# Recognition of a NUDIX hydrolase by a minibinder

The target was a NUDIX hydrolase from Verrucomicrobiota.

Target sequence: MSLPHKLATLLYCFDPKDRLLLLKRNLPPNVGRWVPPGGKVEVNTGESPYACACREANEETGLEILPKDLHLTGLISENGYEGNTHWYIFLFEIKPRLLKLPKPCDEGEFKFFTAKEIDKLDIPRTDREQIWPLFQKHRGGFFSGHFHCLVGDKFDWALEESVRIEE

Starting binder sequence: MRRRRRRGFFAEDYVYDPDLTEEEYREIIDYYYNEDRELYDWVLEQGGYDPDNPDDLEDIAAGLEFYAEYYESQ

All structures and binding outcomes described here were computed, not measured.

## Candidate 1

Four binder mutations came together: Tyr16 to Phe, Tyr49 to Phe, Glu58 to Gln and Phe66 to Tyr. Tyr16 and Glu58 had rested against target Lys17, and Phe66 against target Pro96 and Arg97. Tyr49 had touched target Leu99 and hydrogen-bonded to its backbone.

Predicted affinity was far lower than for the starting design. No reliable binding mode emerged, so the loss could not be traced to a particular contact.

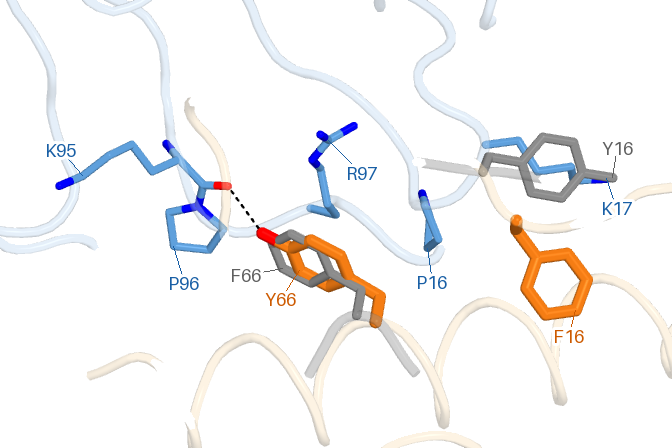
Phe66 to Tyr and Tyr16 to Phe, with old side chains gray, new ones orange, and target Pro16, Lys17, Pro96 and Arg97 blue. Dashes in these pictures mark polar contacts in a single prediction; the discussion ignores those that don't recur across predictions.

## Candidate 2

The binder's third helix received Glu58 to Pro, Asp59 to Phe and Phe66 to Tyr. Glu58 had touched target Lys17, Asp59 had formed a salt bridge with it, and Phe66 had covered target Pro96 and Arg97.

This candidate ranked far below the start, and its placement was uncertain. Proline may have distorted the helix, and phenylalanine could not replace a charge pair.

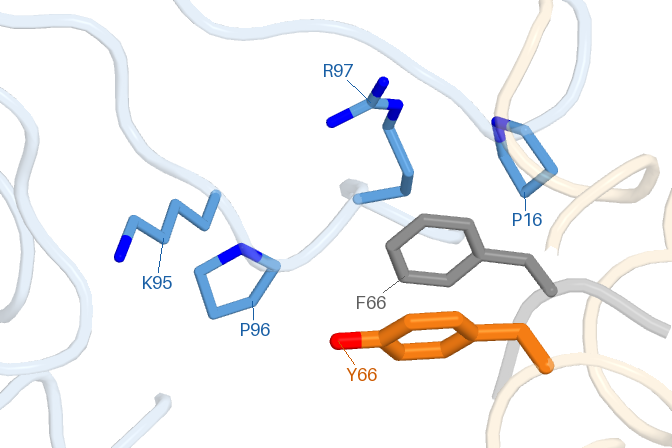
Phe66 to Tyr, overlaid on the earlier complex near target Pro96 and Arg97.

## Candidate 3

Phe66 to Tyr, Tyr67 to Leu and Tyr70 to Phe altered the binder's rings around target Pro96. Tyr67 had also hydrogen-bonded to the backbone of target Arg97, and Tyr70 to target Asp69.

The candidate was predicted to bind more weakly than the start and had no dependable pose. Removing both hydrogen-bonding hydroxyls was a plausible cause.

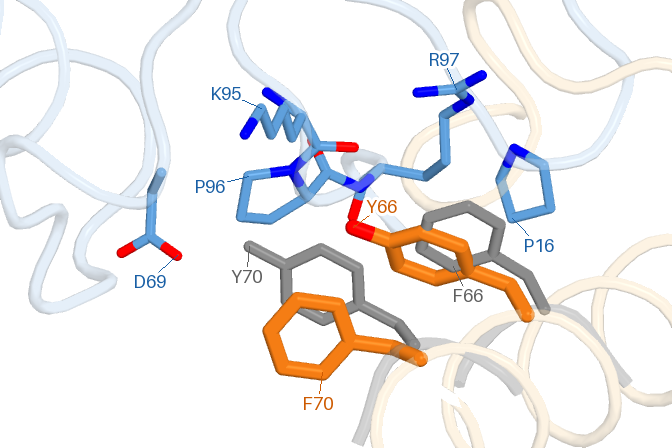
Tyr70 to Phe and Phe66 to Tyr, overlaid near target Asp69, Lys95 and Pro96.

## Candidate 4

Phe9 to Pro and Tyr49 to Phe changed two binder loops. Phe9 had lacked a steady partner, whereas Tyr49 had lain against target Leu99 and hydrogen-bonded to its backbone.

The pair ranked higher, giving a new best design so far. Pro9 met target Arg139, and Phe49 stayed against target Leu99 without the hydrogen bond. Nonpolar contact apparently sufficed there, although either mutation could have supplied the gain.

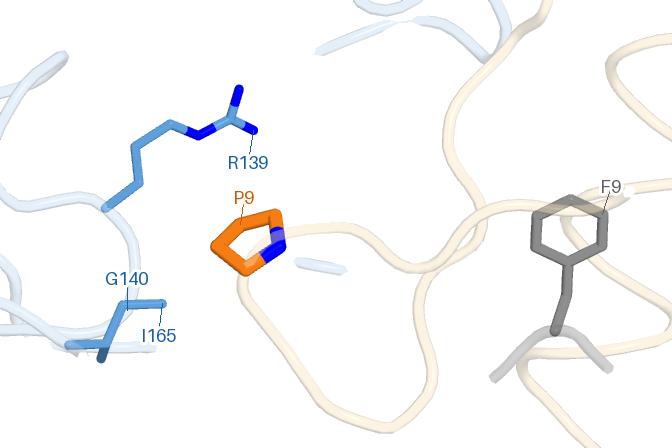
Phe9 to Pro, with the old binder overlaid on the new pose near target Arg139 and Gly140.

## Candidate 5

Met1 to Leu replaced the binder's first residue, which had no lasting target contact.

Predicted affinity was essentially unchanged, and the mutation was dropped. Leucine likewise found no partner.

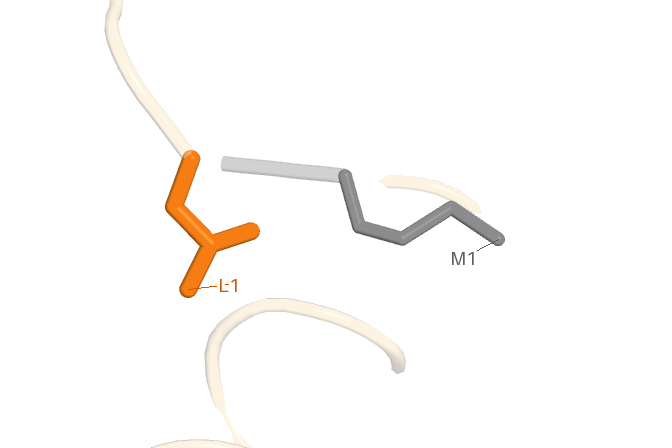
Met1 to Leu, with no target residue close enough to draw.

## Candidate 6

Phe66 to Gln replaced the binder ring that lay over target Pro96 and Arg97.

Predicted affinity fell far below that of the best design so far, and no credible pose remained. This single mutation showed that Phe66 mattered, probably because a flexible, polar amide could not match a flat, nonpolar face against proline.

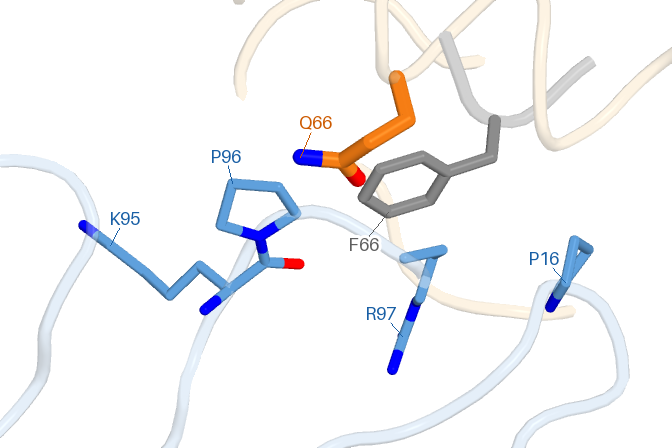
Phe66 to Gln beside target Pro96 and Arg97.

## Candidate 7

The binder received Asp30 to Glu, Gln46 to Met and Asp55 to Glu. Only Gln46 had consistently touched the target, at Leu99.

The candidate ranked about level and was set aside. Met46 merely grazed target Leu63, Leu99 and Lys100, and neither glutamate engaged the target, so little seemed to have been gained.

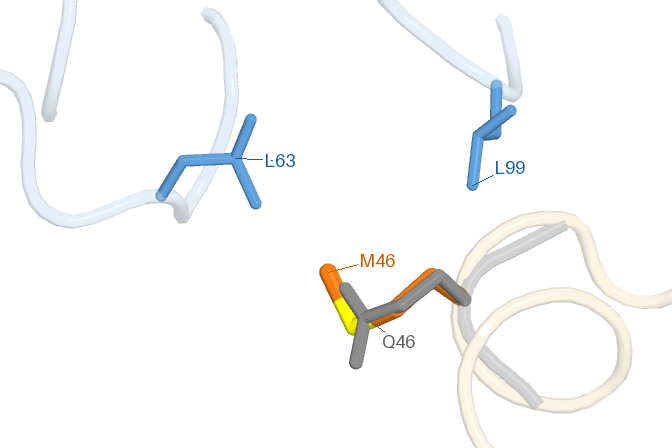
Gln46 to Met beside target Leu63 and Leu99.

## Candidate 8

Gln46 to Met returned alongside Phe10 to Tyr, Glu24 to Asp and Ala62 to Leu. Binder Phe10 had contacted target His71, Glu93, Lys95 and Gly140. Gln46 had touched target Leu99 and Ala62 target Pro16, while Glu24 had no steady partner.

Predicted affinity was higher, and all four mutations were carried forward. Tyr10 kept only target Lys95, Met46 met target Leu63, and Leu62 lay against target Lys17. Binder Tyr14 gained target Pro16, while binder Trp42 lost target Leu99. The larger Leu62 may have suited the lysine's hydrocarbon stem, but its contribution was not isolated.

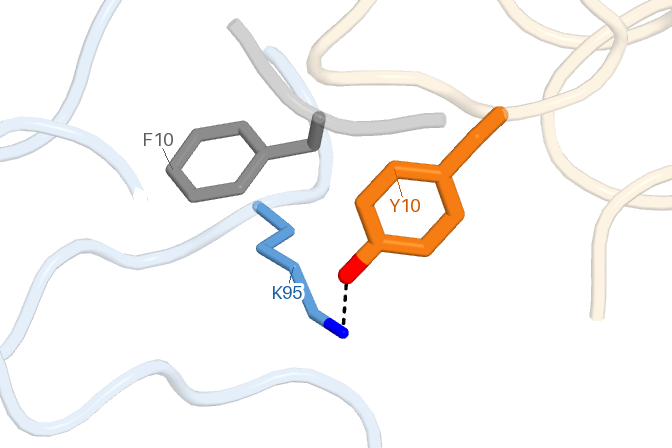
Phe10 to Tyr, with the old binder overlaid on the new pose near target Lys95.

## Candidate 9

Tyr14 to Asn, Glu58 to Arg and Phe66 to Leu were combined. Binder Tyr14 had touched target Pro16, Glu58 had formed a salt bridge with target Lys17, and Phe66 had covered target Pro96 and Arg97.

The candidate was predicted to bind far more weakly and could not be placed reliably. Likely causes included the loss of two rings facing prolines and the placement of a positive charge beside lysine.

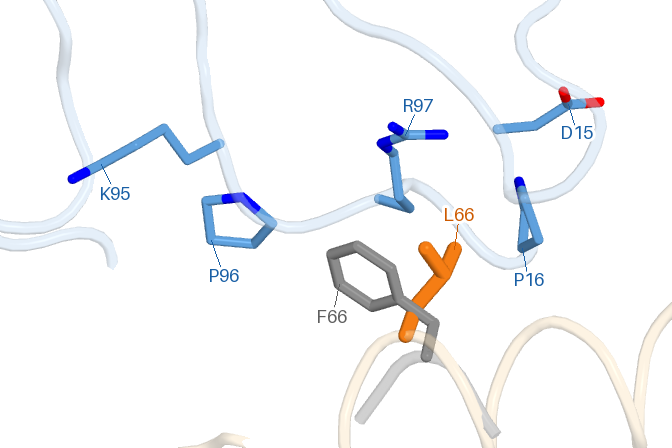
Phe66 to Leu, overlaid near target Pro16, Pro96 and Arg97.

## Candidate 10

Trp42 to Gln replaced a bulky residue of the binder's second helix that had touched target Leu63.

It ranked higher and became the best design so far. Gln42 made no steady contact, but binder Met46 now reached target Leu99, and binder Leu62 reached target Pro16. Removing the indole may have let these side chains settle closer.

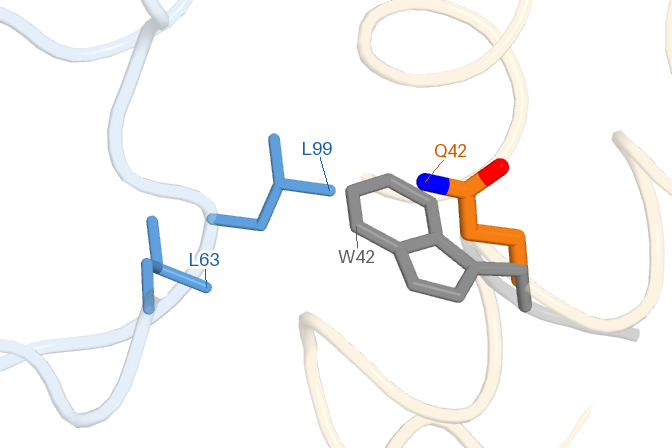
Trp42 to Gln near target Leu63 and Leu99.

## Candidate 11

Glu23 to Asp shortened a side chain in the binder's first helix that had no regular target partner.

The ranking hardly moved, and the best design so far stood. Asp23 preserved the charge and also stayed out of the interface.

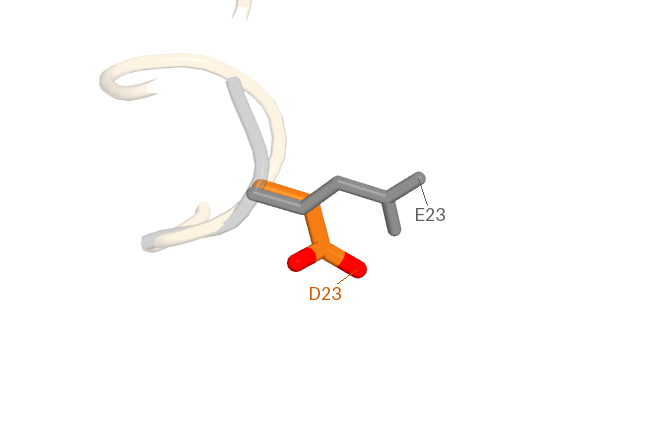
Glu23 to Asp, with no target residue within drawing range.

## Candidate 12

Glu23 to Asp reappeared with Tyr25 to Trp and Glu69 to Ala. None of these binder positions had steadily touched the target.

Tighter binding was predicted, and all three mutations were kept. The new residues made no steady contacts either, although binder Gln74 gained a hydrogen bond to target Lys68. The effect was presumably indirect, and the contacts did not reveal how it arose.

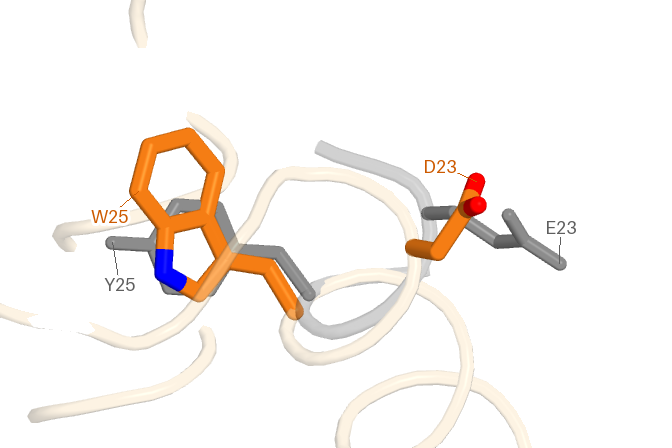
Glu23 to Asp and Tyr25 to Trp, with no target residue near enough to show.

## Candidate 13

Pro9 to Glu changed a binder loop residue that by now had no persistent target contact.

Predicted affinity stayed about the same, so proline remained. Glu9 found no partner either, suggesting that the position mattered little at this stage.

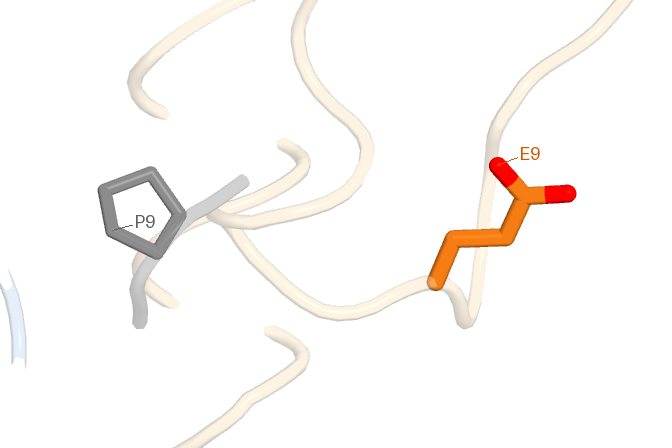
Pro9 to Glu in overlaid binders, with no target residue close enough to draw.

## Candidate 14

The binder's third helix took Gly63 to Ile, Phe66 to Asp, Tyr67 to His and Tyr70 to Glu. Gly63 had brushed target Pro16 and Leu99. The three rings had surrounded target Pro96, with the tyrosines hydrogen-bonding to target Arg97 and Asp69.

The candidate ranked far lower and lacked a trustworthy pose. Polar replacements probably dismantled the aromatic packing, and Glu70 may have repelled target Asp69.

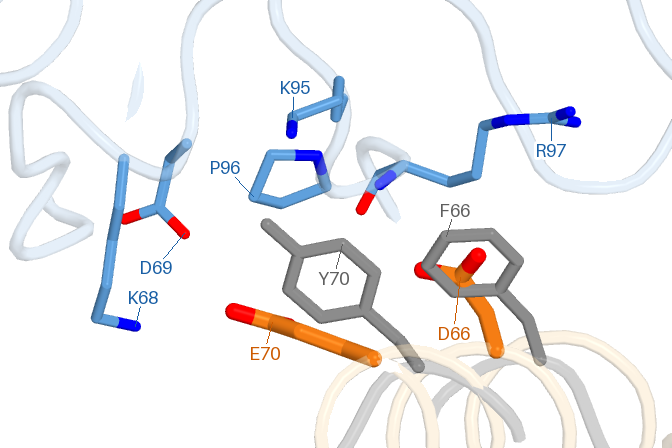
Tyr70 to Glu and Phe66 to Asp, overlaid near target Asp69, Lys95, Pro96 and Arg97.

## Candidate 15

The mutations were Tyr14 to Phe, Tyr16 to Phe, Glu58 to Asp and Tyr67 to Phe. Binder Tyr14 and Tyr67 had hydrogen-bonded to the target backbone at Pro16 and Arg97, respectively. Tyr16 and Glu58 had lain against target Lys17, the glutamate also forming a salt bridge.

Predicted affinity was far lower. Phe14 and Phe16 disengaged, Asp58 kept only the salt bridge, and Phe67 still touched target Pro96 and Leu99 but lacked the hydrogen bond. New contacts from binder Pro9 to target Gly140 and binder Asp13 to target Arg97 did not compensate. The hydroxyls may have helped position the rings, although the shorter acid could also have contributed.

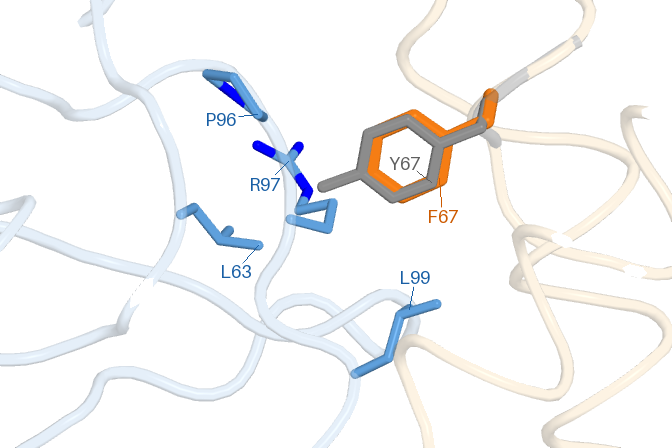
Tyr67 to Phe beside target Pro96, Arg97 and Leu99.

## The final design and what the target favors

Candidate 12 was the best overall and ranked far higher than the start. It carried Phe9 to Pro, Phe10 to Tyr, Glu23 to Asp, Glu24 to Asp, Tyr25 to Trp, Trp42 to Gln, Gln46 to Met, Tyr49 to Phe, Ala62 to Leu and Glu69 to Ala.

Final binder sequence: MRRRRRRGPYAEDYVYDPDLTEDDWREIIDYYYNEDRELYDQVLEMGGFDPDNPDDLEDIALGLEFYAAYYESQ

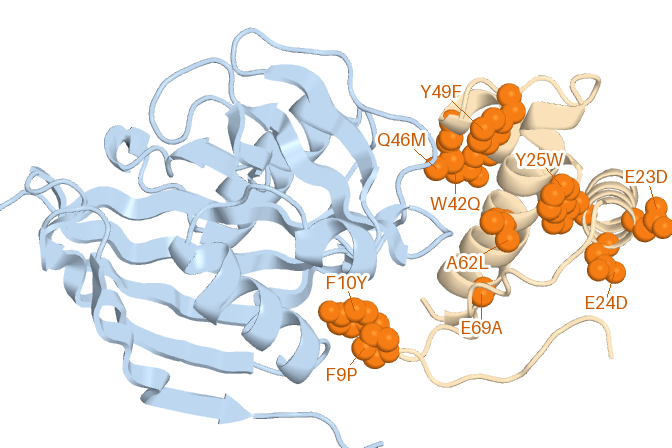
The final complex, with the target pale blue, the binder pale orange and side chains that differ from the start as orange spheres.

The predictions favored an aromatic cluster of binder Phe66, Tyr67 and Tyr70 around target Pro96, with the tyrosines hydrogen-bonding to the target's Arg97 backbone and Asp69. Only Phe66 among these was tested alone. At target Pro16 and Lys17, they favored binder tyrosines at 14 and 16, leucine at 62 and a salt-bridging glutamate at 58. Target Leu63 and Leu99 formed a patch suited to the binder's nonpolar Val43, Met46 and Phe49, with glutamine preferred over tryptophan at 42. Binder Gln74 added a hydrogen bond to target Lys68.

The predictions argued against replacing binder Phe66 with a polar residue. On the less direct evidence of combined mutations, they also disfavored proline or a positive charge at binder position 58, and removal of the hydrogen-bonding hydroxyls at 14, 67 and 70.